# Designing an antibody Fv against a SUKH-4 family immunity protein

The target is a SUKH-4 family immunity protein from Micropruina sp.

Target sequence: MTDPTDAARVWGDPVRWPAGLVRDLGLTGRAAGVLVQVGLPDAAEPLFAAGPLRPVFSGPEAGAIQFGTDFGSRICVRPPDGEVVSVREDGGPIRRVNADLASFAEFLFRAASTLATFPQLDDDAIDRSVATLRQELLRIDSSAFADPDDWWALIFEQLRDGLL

Starting Fv: VH: EVQLVESGGGLVQPGGSLRLSCAASGFLYSRQHSHWVRQAPGKGLEWVGALSRKGDPTYNSNLKSRFTISRDTSKNTVYLQMNSLRAEDTAVYYCARLVPLDFDFQLVYWGQGTLVTVSS VL: DIQMTQSPSSLSASVGDRVTITCRASESIGDDLSWYQQKPGKAPKLLIYNAKSLHSGVPSRFSGSGSGTDFTLTISSLQPEDFATYYCKQGDIDPITFGQGTKVEIK

The predicted pose of the binder on its target:
């Protein structure tokens, strides 16, 4: 799990949420540790930006808590420290993101760290970096790649295809 | 915060050359798919060209022979080299970047533009 | 190359009016259609993507419809800040094509 010092080095001044708010929304364990202690990036364009904690009030993910966006979907966690999902406001598909919020934070930290090296790399080295990153992430949370339409699986398809 | 800032515009004589720059900050990496779009005074938007992550350019067919898109990844900067400039190239030139919205791509981030005036 | 034809080229309207702008593609583009708003001296701003989906932060008075070749942008109750020029765009990556624009002016 990414600790607060490592997150600060990658993201600078991450967004953190008050412990009382996190608890009142039913988030516990490692999910609370991420939101209160580690924090998440204010902006990690184009992958993710943290935002206010907002409950999902209706639909199949009612009761989940939005903690950010990928600029098209709400990125949500199911209380108390459950799965991270993406939820489209227009009723499109719900996608698995990670088995838990701690895995999501670790994925995001490693992805941001890897992407930050790209200015110094040629295209072959970038392709190798993406492949290595994918292997590392599979070891952390293999459920994120279980379906080719899962959130991270689609991001890695775009990275490999040179679109992202 | 994400920013795209164009620079290098100005007054140039017909037949001259000019290189525009688009410096990006706040993105995770410097090799995003980038576009140039221009707008002549009082006219609509016209796509100029694009540069892929792998550095492969695509151009508006009417402009291809005179314009070149390139980049410097160490500076997170994309360039538009314009040669043999004509009066009809007078425009505000915008850079823009694709963002995957719901895993489709859209031009979400735009700079504020830089004015190129081609005049004797 | 796909041509995008917008109609009308300009219109005058009052605050509170319903405004409709159309865009026609020269061949079927499915739902690969987006709408942009541009105010004088500013860069274009994305409003609608995939023909019907509102971009984050765009007011709900904006809506998009259509598929294939015929698309519509609707502003249900025009506000003072909506006086601008509107462009449709086809294409997701490249090449892309813009419509010629529709200028919406105060009566």
């Amino acid at each position: 799990m990414t600790d607060p010092t490592d997150a600060a080095r990658v993201w600078g001044d991450p967004v953190r949420w008050p412990a009382g708010l996190v608890r009142d929304l039913g988030l516990t364990g490692r999910a609370a540790g991420v939101l209160v202690q580690v924090g998440l990036p204010d902006a990690a364009e184009p992958l993710f930006a943290a935002g206010p904690l907002r409950p999902v009030f209706s639909g199949p993910e009612a009761g989940a808590i939005q903690f950010g966006t990928d600029f098209g979907s709400r990125i949500c966690v199911r209380p108390p420290d459950g799965e991270v999902v993406s939820v489209r406001e227009d009723g499109g598909p719900i996608r698995r993101v990670n088995a838990d919020l701690a895995s999501f934070a670790e994925f995001l930290f490693r992805a941001a760290s890897t992407l930050a090296t790209f200015p110094q790399l040629d295209d072959d080295a970038i392709d190798r970096s993406v492949a290595t990153l994918r292997q590392e992430l599979l070891r952390i949370d293999s459920s994120a790649f279980a379906d080719p339409d899962d959130w991270w699986a689609l991001i890695f398809e775009q990275l490999r295809d040179g679109l992202l | 915060e994400v920013q795209l800032v164009e620079s290098g515009g100005g007054l140039v004589q017909p037949g001259g050359s000019l290189r525009l720059s688009c410096a990006a900050s706040g993105f995770l990496y410097s090799r995003q798919h980038s576009h140039w779009v221009r707008q002549a005074p009082g006219k609509g938007l016209e796509w100029v060209g694009a540069l892929s992550r792998k550095g492969d350019p695509t151009y508006n067919s009417n402009l291809k022979s005179r314009f070149t898109i390139s980049r410097d990844t160490s500076k997170n900067t994309v360039y538009l080299q314009m040669n043999s400039l004509r009066a009809e190239d007078t425009a505000v030139y915008y850079c823009a970047r694709l963002v995957p919205l719901d895993f489709d791509f859209q031009l979400v981030y735009w700079g504020q533009g830089t004015l190129v005036t081609v005049s004797s | 190359d796909i041509q995008m034809t917008q109609s009308p080229s300009s219109l005058s309207a009052s605050v509170g009016d319903r405004v409709t702008i159309t865009c026609r593609a020269s061949e079927s583009i499915g739902d690969d259609l987006s709408w942009y708003q541009q105010k004088p001296g500013k860069a274009p701003k994305l409003l609608i993507y995939n023909a019907k989906s509102l971009h984050s932060g765009v007011p709900s008075r904006f809506s998009g419809s259509g598929s294939g070749t015929d698309f519509t942008l609707t502003i249900s109750s025009l506000q003072p800040e909506d006086f601008a020029t509107y462009y449709c765009k086809q294409g997701d990556i490249d090449p892309i094509t813009f419509g010629q624009g529709t200028k919406v002016e105060i009566k």

Every structure and binding effect described here is a computed prediction, not a measurement.

## CDR-H3 and CDR-L2

Step 1. How does H:F103V/L:S53L affect recognition of the target? (H: and L: mark the binder's heavy and light chains, target residues have no prefix, and each chain is numbered sequentially.)

Prediction: Recognition improves, and this variant becomes the incumbent, the design that further replacements build on.

The starting Fv cannot be placed reliably on the target. Now H:V103 rests against the helical residue L154, a natural hydrophobic partner, and L:L53 lies against D90. Either replacement, or both, could be responsible.

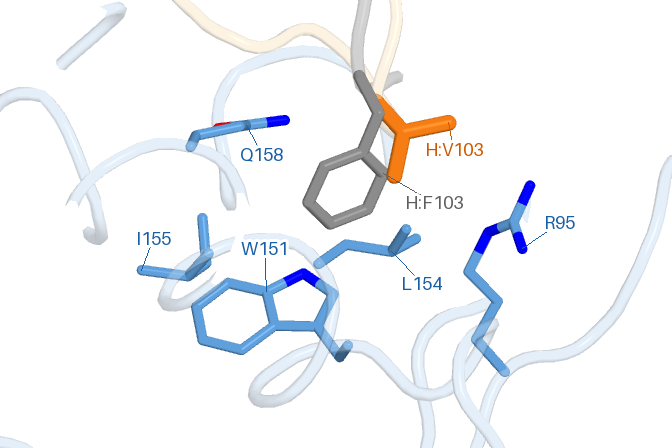
H:F103V near R95, W151, L154 and Q158, with the old side chain gray, the new one orange and target residues blue. Only one of the repeated predictions is pictured each time, with dashes for its possible hydrogen bonds; some don't hold up in repeat predictions, and the text doesn't count them.

## CDR-H1

Step 2. Is the H:L28F variant a poorer binder than the incumbent?

Prediction: Yes, a far poorer one.

H:L28 nestles among A44, L47, A112 and L115, and its backbone hydrogen-bonds to that of E45. With phenylalanine, no dependable binding mode emerges. The ring may be too bulky for this hydrophobic patch.

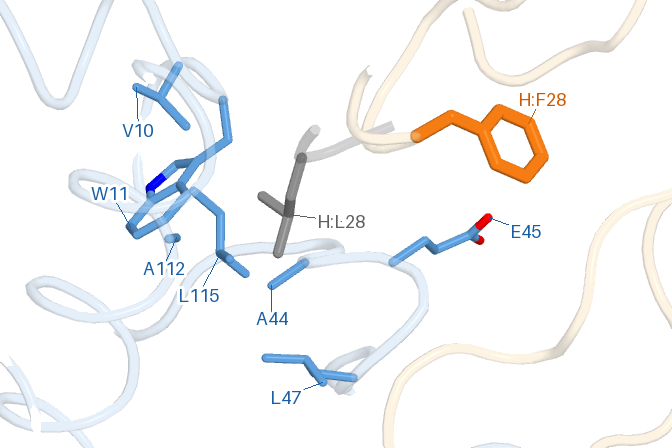
H:L28F overlaid on the incumbent's pose, near A44, L47, A112 and L115.

Step 3. In which direction does H:L28D shift affinity?

Prediction: Downward; affinity likely drops sharply, so H:L28 stays.

Again the Fv has no clear placement. Aspartate would bring a charge among nonpolar side chains, so the two variants together suggest that both shape and hydrophobicity matter here.

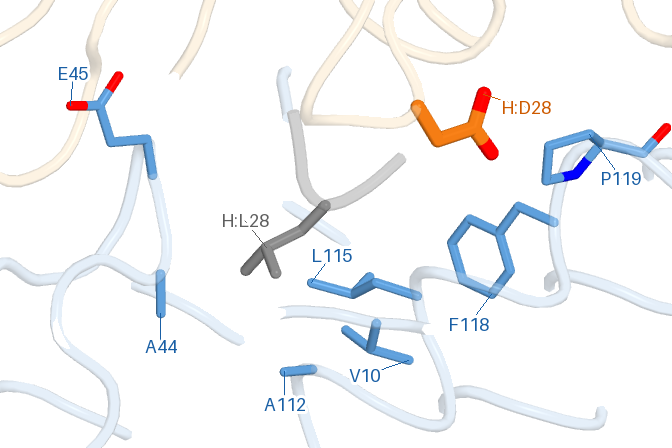
H:L28D overlaid on the incumbent's pose, near A44, E45, A112 and L115.

## CDR-H3 and CDR-H2

Step 4. Suppose I introduce H:P100R. What happens to binding?

Prediction: Binding increases, giving a new incumbent.

Proline touches only L164. Arginine keeps that contact, extends along I155 and Q158, and hydrogen-bonds to Q158. Its long stem and polar tip seem suited to this mixed surface. Elsewhere, H:V103 gains a backbone hydrogen bond to Q158, while H:L28 lets go of E45 and L47.

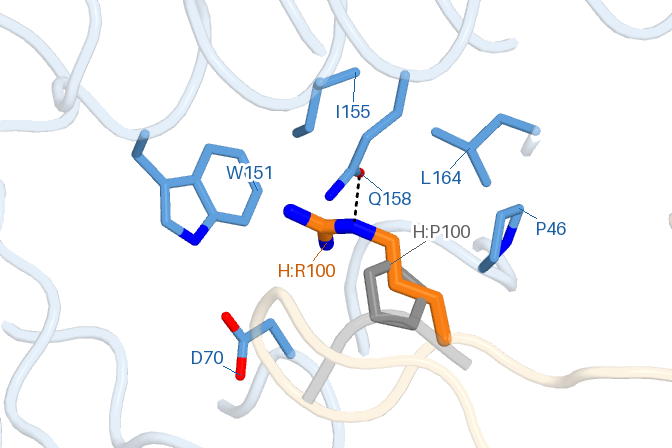
H:P100R with I155, Q158 and L164.

Step 5. Can you tell me what H:V103L does to recognition?

Prediction: Recognition suffers, and valine is retained.

Leucine preserves the contacts with R95, L154 and Q158 and also reaches W151. No lost contact explains the decline, though the larger side chain may crowd the site.

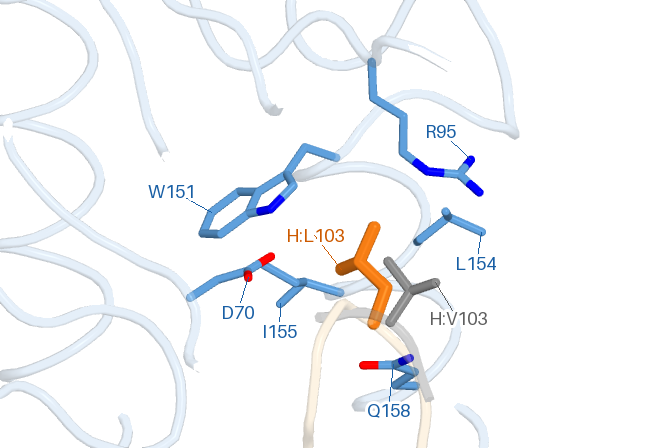
H:V103L with R95, W151, L154 and Q158.

Step 6. Does H:D102T make a poorer binder than the incumbent?

Prediction: Yes, a poorer binder, so aspartate stays.

Although it sits near the similarly charged D70, H:D102 forms a salt bridge with R88 and hydrogen-bonds to S73 and the D70 backbone. Threonine bonds to D70 and Q158 instead, and neighbouring H:V103 loses its hold on R95 and Q158. Removing the repulsion apparently does not repay the loss of this network.

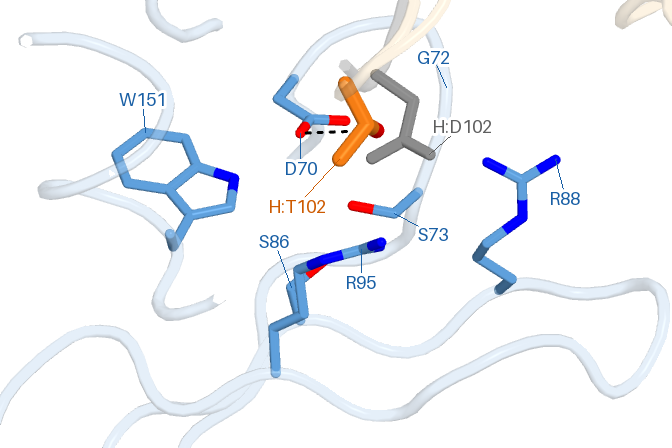
H:D102T with D70, G72, S73 and R88.

Step 7. Which way does H:K54D move affinity?

Prediction: Neither way; affinity is likely about unchanged, and the incumbent stands.

In CDR-H2, H:K54 pairs with D127, hydrogen-bonds to the R160 backbone and touches G162. Aspartate gives these up and sits near the negative D123. Meanwhile H:V2, H:F27 and H:L28 pick up contacts with E45, which may offset the cost.

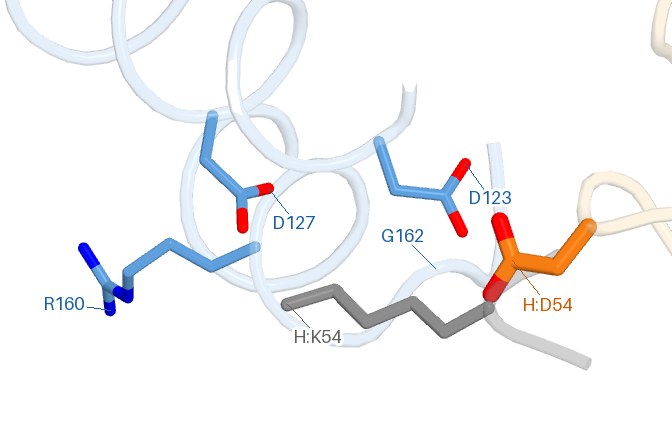
H:K54D with D123, D127, R160 and G162.

Step 8. If I introduce H:F105R, what happens to binding?

Prediction: Binding decreases greatly, and the replacement is discarded.

H:F105, in CDR-H3, lies against Q158 and the target's terminal leucines, L163 and L164. The arginine variant finds no reliable pose, plausibly because a charged group is a poor substitute for an aromatic ring against leucines.

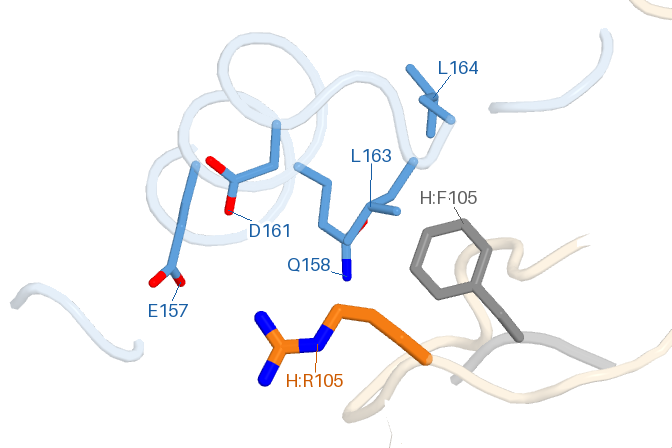
H:F105R with Q158, L163 and L164.

## CDR-H1 and the light-chain framework

Step 9. What effect does H:Y29V have on recognition?

Prediction: Recognition looks essentially the same, so the incumbent is kept.

Tyrosine contacts L115, F118 and L164, whereas valine has no lasting partner. The Fv shifts: H:R31 loses contacts with L121, D122 and D123, while H:H33, H:R53 and H:K54 gain others. The tyrosine's packing therefore seems replaceable.

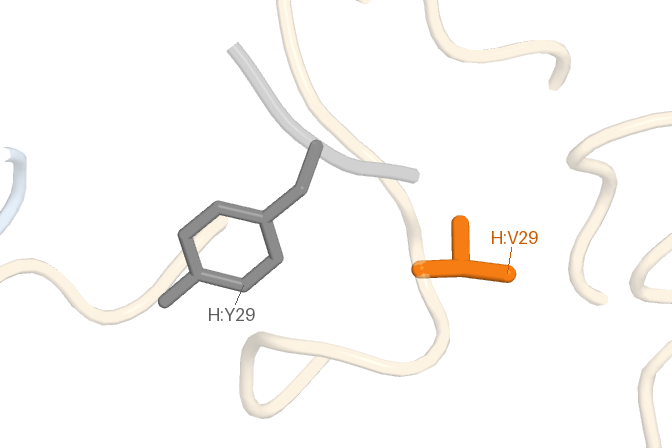
H:Y29V with the old binder overlaid on the new pose and no target residue close enough to draw.

Step 10. Is H:Y29E/L:Y49R a poorer binder than the incumbent?

Prediction: No, it is a better binder, and both replacements carry forward.

H:E29 gives up the tyrosine's packing and only grazes P119. In the framework, L:Y49 merely brushes F71 and G72, but L:R49 hydrogen-bonds to the G72 backbone. H:R31 also gains a bond to the F118 backbone. These new bonds may help, but neither replacement can be credited alone.

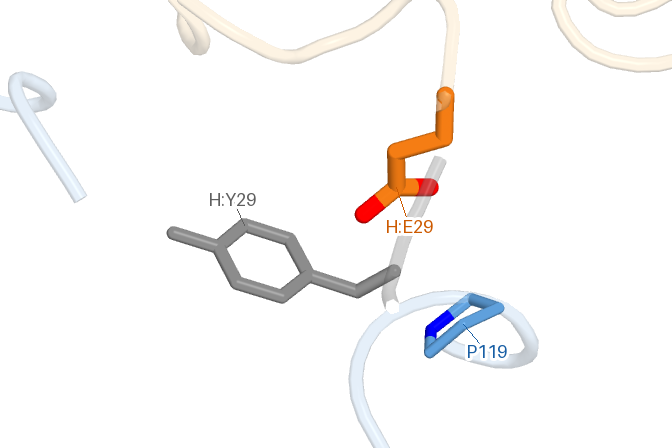
H:Y29E near P119, with the old binder overlaid on the new pose.

## CDR-H3, CDR-H2 and CDR-L3

Step 11. In which direction would you expect H:L98H to shift affinity?

Prediction: Upward; affinity likely rises, and H:H98 joins the incumbent.

Neither residue at this CDR-H3 position keeps contact with the target, so the effect is presumably indirect, perhaps through loop shape. L:D31 gains a salt bridge with R88, and H:D102 recovers its hydrogen bond to S73 while again coming close to D70.

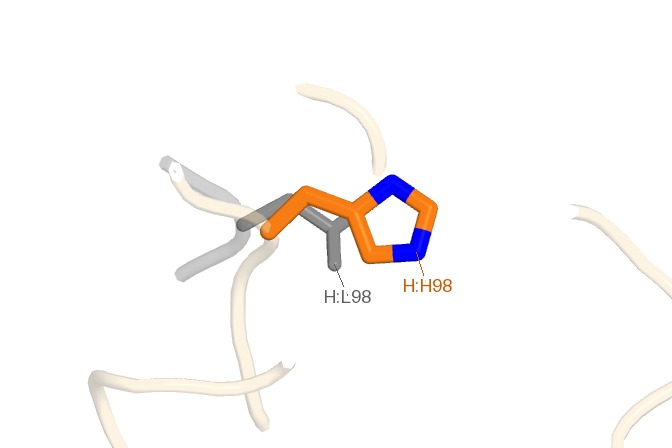
H:L98H, with no target residue close enough to draw.

Step 12. Say I introduce H:R53L. What becomes of binding?

Prediction: Binding decreases steeply, so arginine remains.

From CDR-H2, H:R53 forms a salt bridge with D123 and hydrogen-bonds to the backbones of L159, G162 and L164. Leucine's side chain offers neither charge nor hydrogen-bond donors, which probably explains why the variant has no convincing placement.

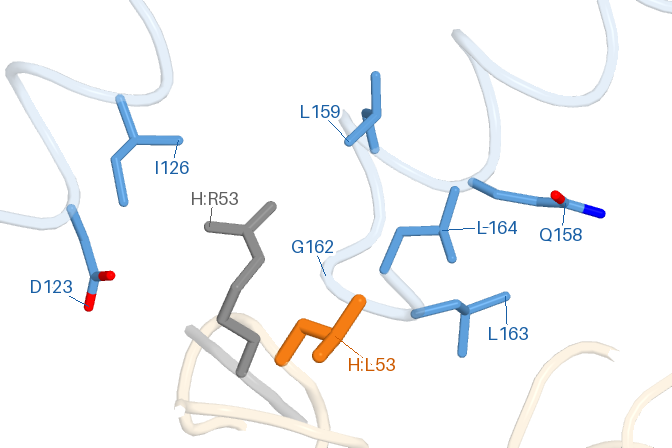
H:R53L overlaid on the incumbent's pose, near D123, L159, G162 and L164.

Step 13. Could you help me understand how H:S52N/H:V103F changes recognition?

Prediction: Recognition suffers badly, and neither replacement is kept.

H:N52 skims D161 and G162 just as serine does. H:F103 adds contacts with W151 and I155 but loses the backbone hydrogen bond to Q158, and H:H33 parts from L163. Excess bulk at H:103 would fit the earlier leucine result, though the asparagine may share the blame.

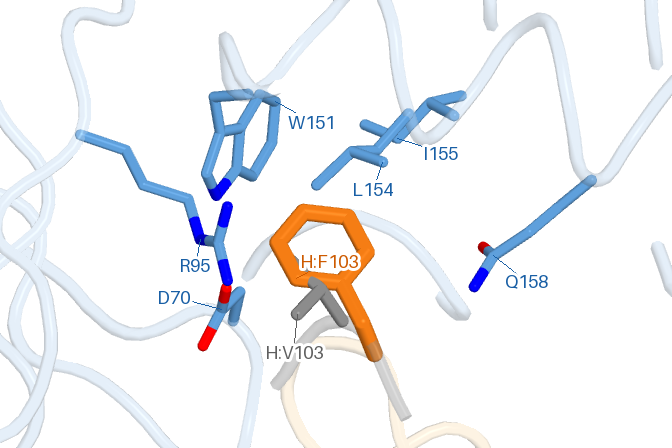
H:V103F with W151, L154, I155 and Q158.

Step 14. Does L:I93L bind more poorly than the incumbent?

Prediction: No, it is a roughly equivalent binder, and isoleucine is kept.

Both isomers rest against L163 from CDR-L3, suggesting that this hydrophobic contact tolerates a change in branching.

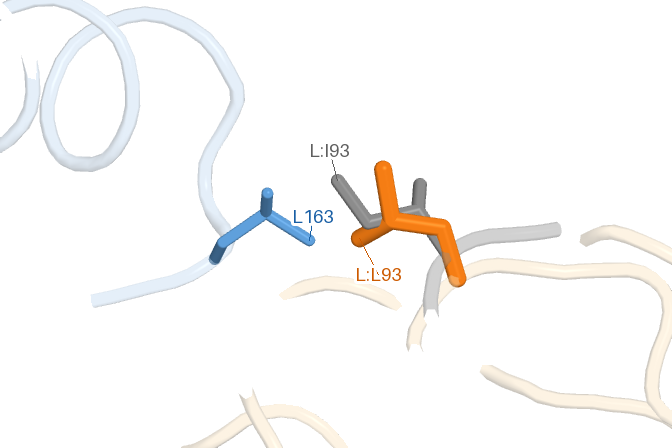
L:I93L beside L163.

Step 15. Where does H:D102E/L:I93Y take affinity?

Prediction: Downward; affinity likely drops a long way, and the incumbent holds.

H:E102 makes a salt bridge with R88, which H:D102 lacks in this incumbent, but forfeits the hydrogen bonds to S73 and the D70 backbone. L:Y93 still touches L163, while H:H33 no longer does. Either larger side chain could be disturbing the fit.

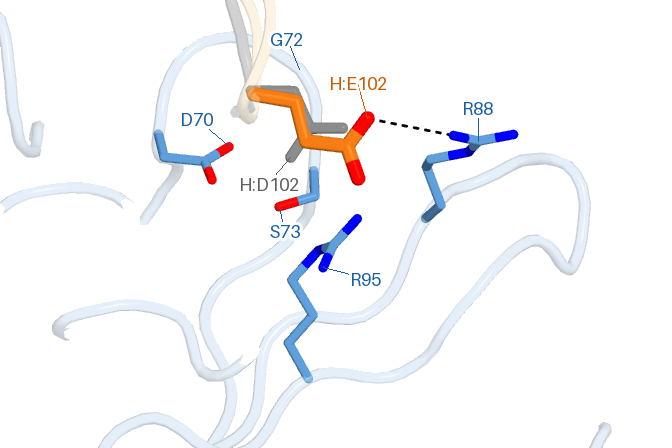
H:D102E with D70, G72, S73 and R88.

## What the target wants from a binder

The best design comes from step 11 and carries H:Y29E/H:L98H/H:P100R/H:F103V/L:Y49R/L:S53L. It is predicted to bind far better than the starting Fv, with a confidently modelled interface.

Final Fv: VH: EVQLVESGGGLVQPGGSLRLSCAASGFLESRQHSHWVRQAPGKGLEWVGALSRKGDPTYNSNLKSRFTISRDTSKNTVYLQMNSLRAEDTAVYYCARHVRLDVDFQLVYWGQGTLVTVSS VL: DIQMTQSPSSLSASVGDRVTITCRASESIGDDLSWYQQKPGKAPKLLIRNAKLLHSGVPSRFSGSGSGTDFTLTISSLQPEDFATYYCKQGDIDPITFGQGTKVEIK

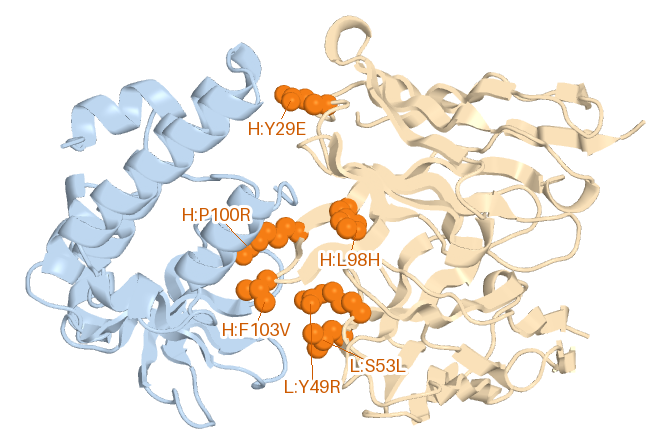
The final complex, with the target pale blue, the binder pale orange and side chains that differ from the start as orange spheres.

The predictions favor a binder that surrounds the target's C-terminal tail. An aromatic H:F105 covers L163 and L164, with H:H33 and an aliphatic residue at L:93 also meeting L163. Arginines supply reach and hydrogen bonds: H:R53 to D123 and the tail's backbone, H:R100 to Q158, H:R31 to the F118 and L121 backbones, and L:R49 to the G72 backbone.

At the tip of CDR-H3, they favor compact residues: aspartate at H:102 beside S73, and valine at H:103 against L154. Nearby, L:D31 and L:L53 engage R88, while H:H98 appears to help indirectly. H:29 and H:54 look more forgiving.

The modelled results argue against enlarging H:V103, exchanging H:D102 for threonine, putting a charge at H:105 or making H:53 hydrophobic. They also favor leucine over phenylalanine or aspartate at H:28, although that comparison comes from an earlier pose.